The starting design is a 64-residue minibinder against a DUF3782 domain-containing protein from Microcystis. All structures and binding effects described here are computed, not measured.

Target sequence: MVAPACETLFLNRQIPVHQVSQRVRKGLDGKTLEIDVLVTNENHVLVVEVKSSLSVDDVKELIKNLTEFRQFFPEYNHKQLYGAVAGIEIEEGADKYAYRQGLFVLAQRGENVAILNDTDFQPKTW

Starting design: QPYKFIVTEEELQGVSRAIFEKFAREGVGMSYEEVYRFFRGLLKAVSKYMERLQRELNEALANQ

Here is the predicted structure of the unmutated complex.
Amino acid sequence: MVAPACETLFLNRQIPVHQVSQRVRKGLDGKTLEIDVLVTNENHVLVVEVKSSLSVDDVKELIKNLTEFRQFFPEYNHKQLYGAVAGIEIEEGADKYAYRQGLFVLAQRGENVAILNDTDFQPKTW
Amino acid sequence: QPYKFIVTEEELQGVSRAIFEKFAREGVGMSYEEVYRFFRGLLKAVSKYMERLQRELNEALANQ
Repeated sequence: MVAPACETLFLNRQIPVHQVSQRVRKGLDGKTLEIDVLVTNENHVLVVEVKSSLSVDDVKELIKNLTEFRQFFPEYNHKQLYGAVAGIEIEEGADKYAYRQGLFVLAQRGENVAILNDTDFQPKTW
Repeated sequence: QPYKFIVTEEELQGVSRAIFEKFAREGVGMSYEEVYRFFRGLLKAVSKYMERLQRELNEALANQ
């Protein structure tokens, strides 16, 4: 009772699946997807763009990566996909643009990290 | 919790090192410890926000 027991143990246990990866790079059909930080748990994937000074163009790049993500990572198709932009400094308009696009916006605020999204924010699933 | 991101200390240190090295190459003067605290705070903040959204959804459904 070796192979069936191993599969039964796997199937009968919720195994926490999480991964934190930096500088994820994957090619597909001549395109390349690059992700600064990829965080997963059992039910969620969070794609994070991290910049010292976050611009609107950085937010647009994350959005492009999010729209293409499932093509490059079909193994995560069963998870809810979210995006976050993070910056030490936030250039004018980048936080508002990211908010409107359904992205978490995080910034250095003194010695702490603050979420700039208010309590009415609803994160988009991609 | 289904919305909490679980990260080991080894993973957190590895990501923090990579981001620190990225910032250093770009001339950003953040210390490793500042980057570590930043990323740890990021994950904590997102996890708490996701938990709040789930509670609000559950409350909305209960009020139907």

The binder lays two helices across a largely hydrophobic face of the target's strands. In helix 1, V15 and I19 cover target valines, K22 pairs with target D36, and F23 lies against target V50, K51, S52 and I88. Helix 2 presents a row of mostly nonpolar side chains from F38 to L53, while F5 in the N-terminal loop rests beside target V39 and L46. Each variant is compared with the baseline, the best design up to that point.

## Variant 1: I19E and E56T

With I19E and E56T, predicted binding is much weaker. I19 in helix 1 contacts target V37 and V50, whereas E56 in helix 2 has no consistent partner. The variant cannot be placed reliably, but a charge among the valines is the likelier cause.

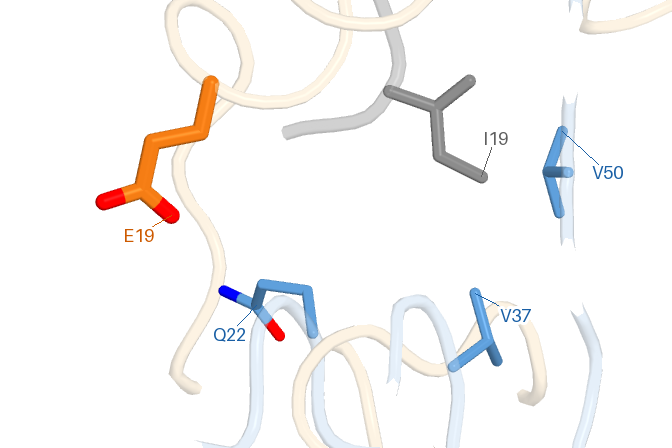
I19E overlaid on the earlier pose near target Q22, V37 and V50, with the old side chain gray, the new one orange and target residues blue. These views use one predicted model apiece and draw its polar contacts as dashes; the text goes by what most predictions agree on, which may be fewer bonds.

## Variant 2: K22Y

K22Y ranks worse. The lysine in helix 1 forms a salt bridge with target D36 and a hydrogen bond to the backbone of target V50. Tyrosine cannot supply the charge, which may explain the result, although the variant's pose is uncertain.

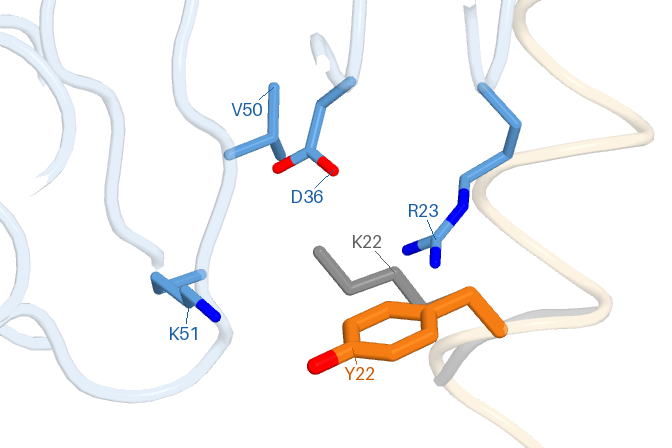
K22Y overlaid on the earlier pose near target R23, D36, V50 and K51.

## Variant 3: M50D

The M50D variant is predicted to bind more weakly. M50 in helix 2 rests against target Y82 and F104. No dependable pose emerges, but a short, charged aspartate is probably a poor partner for these aromatic rings.

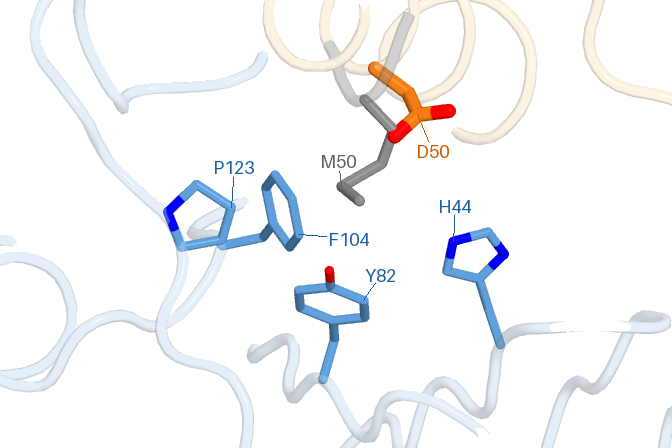
M50D overlaid on the earlier pose near target H44, Y82, F104 and P123.

## Variant 4: V46A and E56W

Combining V46A with E56W reduces predicted binding. V46 in helix 2 meets target L46 and L106, and alanine may leave a gap there. The new contacts are uncertain, and an effect of the tryptophan cannot be excluded.

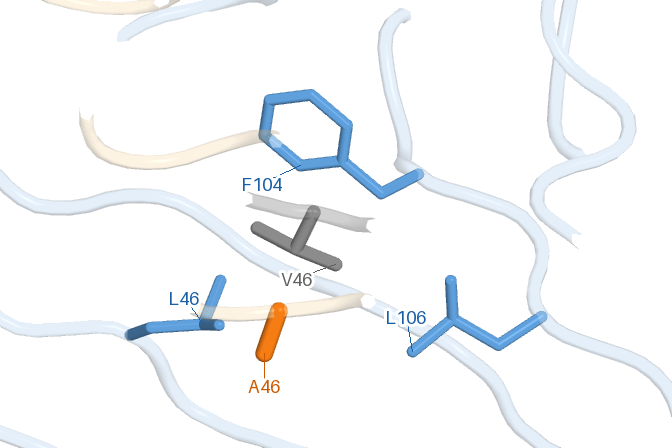
V46A with target L46, F104 and L106.

## Variant 5: L43M

L43M improves predicted binding and enters the baseline. Both side chains contact target V39 from helix 2. Elsewhere, binder E11 gains a hydrogen bond to the backbone of target V20, and binder E26 gains one to target S52. The more flexible methionine may let the helices settle differently.

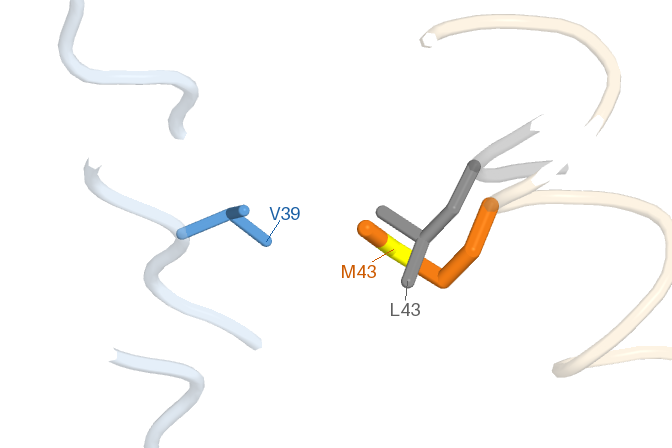
L43M beside target V39.

## Variant 6: K4R and Y49I

With K4R and Y49I, the design is predicted to bind much more tightly, and both are carried forward. In helix 2, I49 keeps the tyrosine's contacts with target F104 and I115 and adds target L106. In the loop, R4 loses the backbone hydrogen bond that K4 makes to target N41, and binder Y3 bonds to that residue instead. A compact aliphatic side chain may suit the hydrophobic patch better, but neither substitution is tested alone.

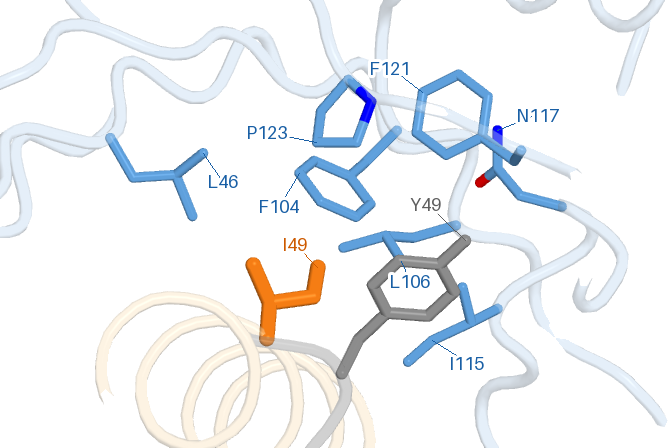
Y49I among target residues including F104, L106 and I115.

## Variant 7: V7L

Predicted binding is weaker with V7L. The larger loop residue makes fuller contact with target V20, which valine only grazes. However, binder Y3 and K22 lose their hydrogen bonds to target N41 and V50, suggesting that the extra bulk disturbs the fit elsewhere.

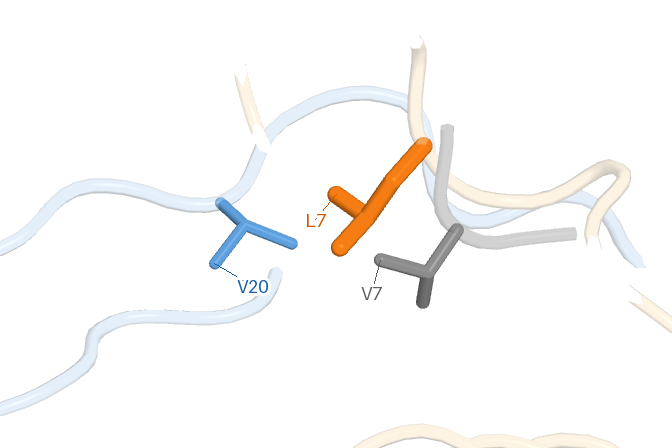
V7L beside target V20.

## Variant 8: V46Y

V46Y ranks far worse. In the baseline, valine sits against target V39 and L46, while tyrosine reaches target V37, V39, V48 and L106. Binder F5 loses target V39, and binder L42 loses target A86. The ring is probably too large for the site and displaces its neighbours.

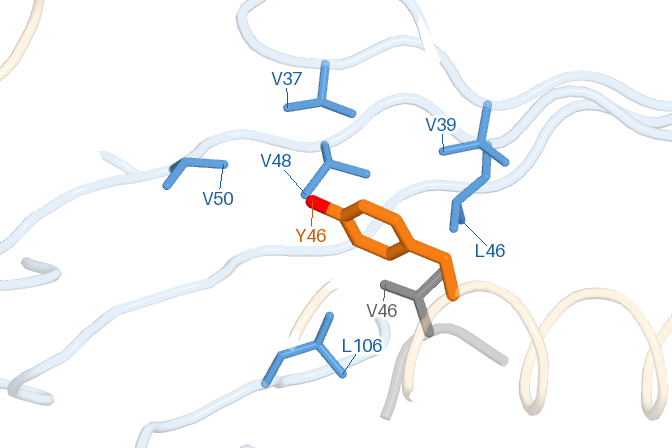
V46Y with target V37, V39, L46, V48, V50 and L106.

## Variant 9: F23D and F38L

Together, F23D and F38L greatly reduce predicted binding. F23 lies against target K51 and S52, whereas aspartate only brushes S52. In helix 2, L38 retains target I88 and Q108 but lacks the phenylalanine's contacts with target G87 and V113. Both replacements cover less surface, so either could contribute.

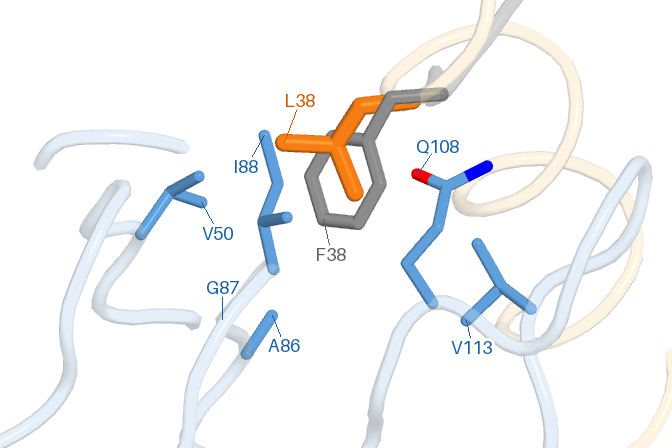
F38L among target residues including G87, I88, Q108 and V113.

## Variant 10: V46N

The V46N variant is predicted to bind more weakly. Asparagine still touches target V39 and L46, but the binder shifts, and its F5 and F39 lose target V39 and V37, respectively. A polar amide is probably costly to bury here, even at a size close to valine's.

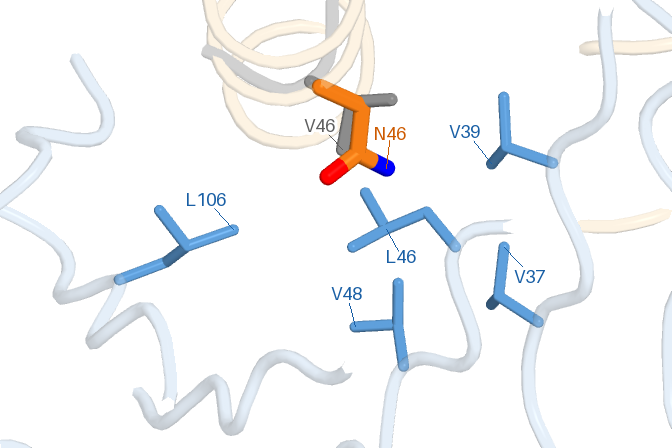
V46N with target V37, V39, L46, V48 and L106.

## Variant 11: K22Q and F38L

K22Q paired with F38L ranks worse. The neutral glutamine loses both the salt bridge to target D36 and the hydrogen bond to the target V50 backbone. Binder L38 again falls short of target G87 and V113. The two effects cannot be separated.

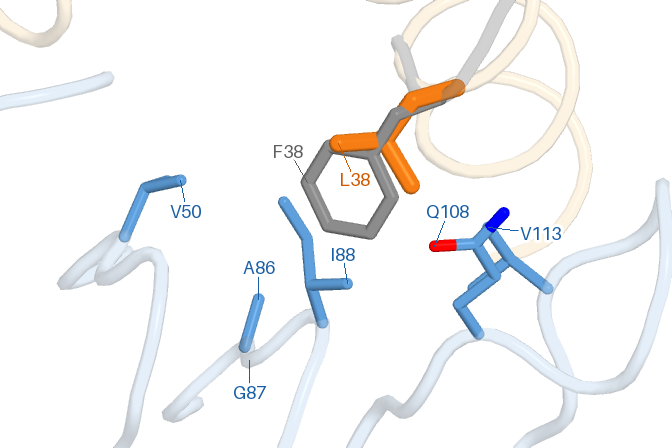
F38L with target V50, A86, G87, I88, Q108 and V113.

## Variant 12: I6K and F23H

Predicted binding is much weaker with I6K and F23H. Binder position 6, in the loop, loses its backbone hydrogen bond to target H18. Histidine only skims target S52, where phenylalanine covers both K51 and S52. The smaller, more polar ring may be a poor substitute, though the loop change could also matter.

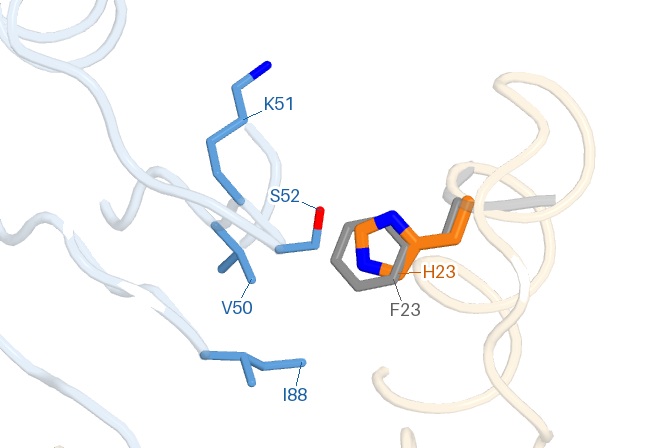
F23H with target V50, K51, S52 and I88.

## Variant 13: F23E

F23E alone ranks far worse. Glutamate makes only glancing contact with target V50, K51 and S52 and forms no salt bridge with the lysine. Binder K22 and V28 also lose packing against target D36 and S52, respectively. The phenyl ring thus appears to support this whole end of the interface.

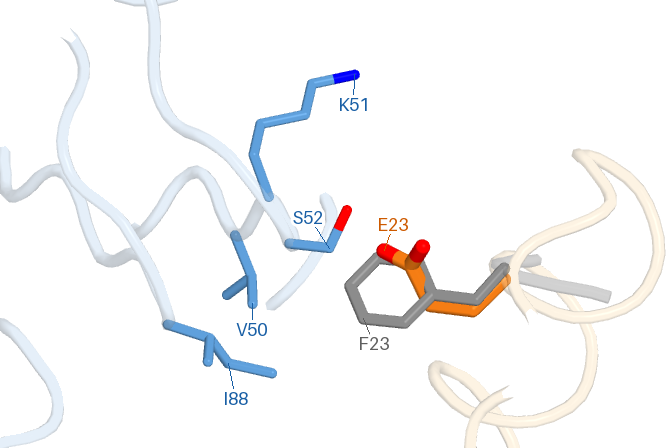
F23E with target V50, K51, S52 and I88.

## Variant 14: F39M

With F39M, predicted binding is stronger, and the variant becomes the baseline. Methionine in helix 2 touches target V37 and V50 more lightly than phenylalanine, so its own contacts do not explain the gain. Binder V15 and I19 pick up those valines, and binder E11 gains a hydrogen bond to target H18. Removing the ring may give helix 1 room to approach.

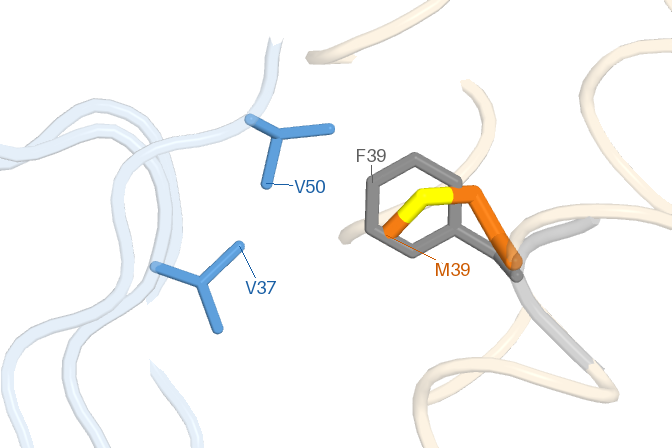
F39M beside target V37 and V50.

## Variant 15: F23I and V46E

F23I with V46E sharply reduces predicted binding. Isoleucine preserves the contacts with target V50, K51 and S52. Glutamate keeps target V39 but trades target L46 for V48, and binder F5 loses target H18 and V20. A buried charge at binder position 46 is a plausible cause, although F23I may share the cost.

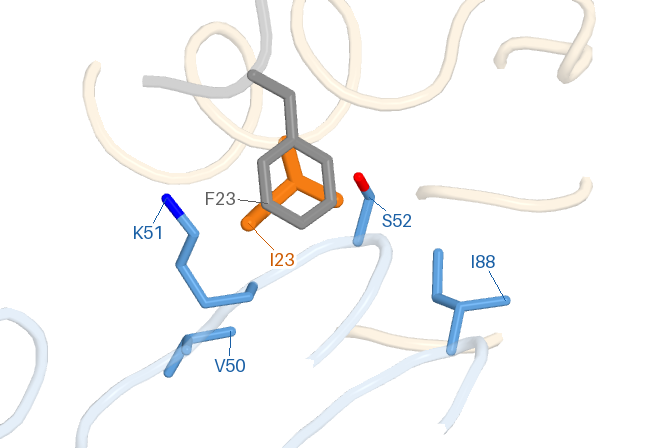
F23I with target V50, K51, S52 and I88.

## Variant 16: L53I

L53I leaves predicted binding essentially unchanged and is not carried forward. This helix 2 residue keeps target H44 and Y82 and adds target F104. Its backbone hydrogen bond to target H44 disappears while binder Q54 gains a bond to that histidine, so the changes may cancel.

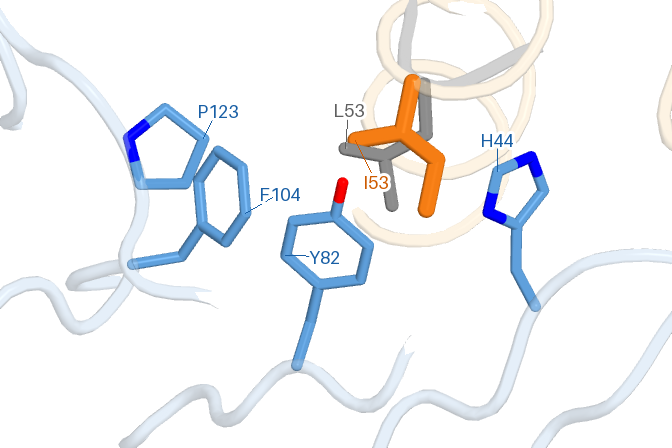
L53I with target H44, Y82, F104 and P123.

## The final design and what the target favors

The best design is variant 14, which carries K4R, F39M, L43M and Y49I. It ranks far better than the start, and its interface is predicted with confidence.

Final design: QPYRFIVTEEELQGVSRAIFEKFAREGVGMSYEEVYRFMRGLMKAVSKIMERLQRELNEALANQ

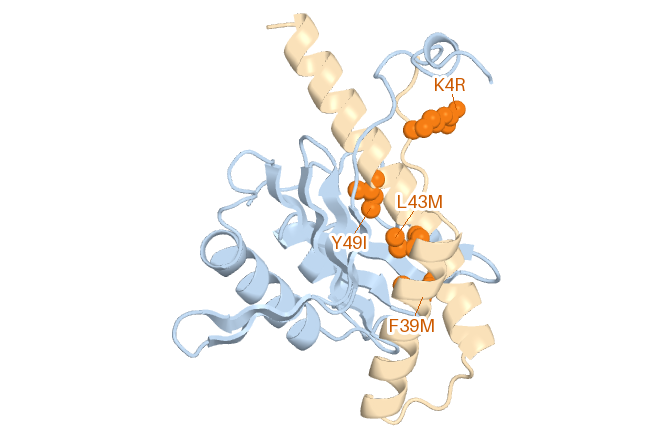
The final complex, with the target pale blue, the binder pale orange and the K4R, F39M, L43M and Y49I side chains as orange spheres.

The predictions favor a nonpolar binder face whose side chains are sized to fit the target's strands. In helix 2, position 46 does best as valine against target V39 and L46, with both a bulky ring and a polar amide disfavored. Methionine is preferred to phenylalanine at 39, to leucine at 43 and to aspartate at 50, while position 53 accepts leucine or isoleucine. Isoleucine at 49, against target F104, L106 and I115, and phenylalanine at 38, against target G87, I88 and V113, are also favored, though only on the evidence of paired substitutions.

In helix 1, the predictions favor phenylalanine at 23 over target V50 to S52, lysine at 22 beside target D36, and probably a nonpolar residue at 19. The binder's N-terminal loop, held by hydrogen bonds to target H18 and N41, does better with valine than leucine at 7. The changes to avoid are acidic or polar groups on the hydrophobic face, loss of the charge at binder position 22, and added bulk that gains local contacts at the expense of the surrounding fit.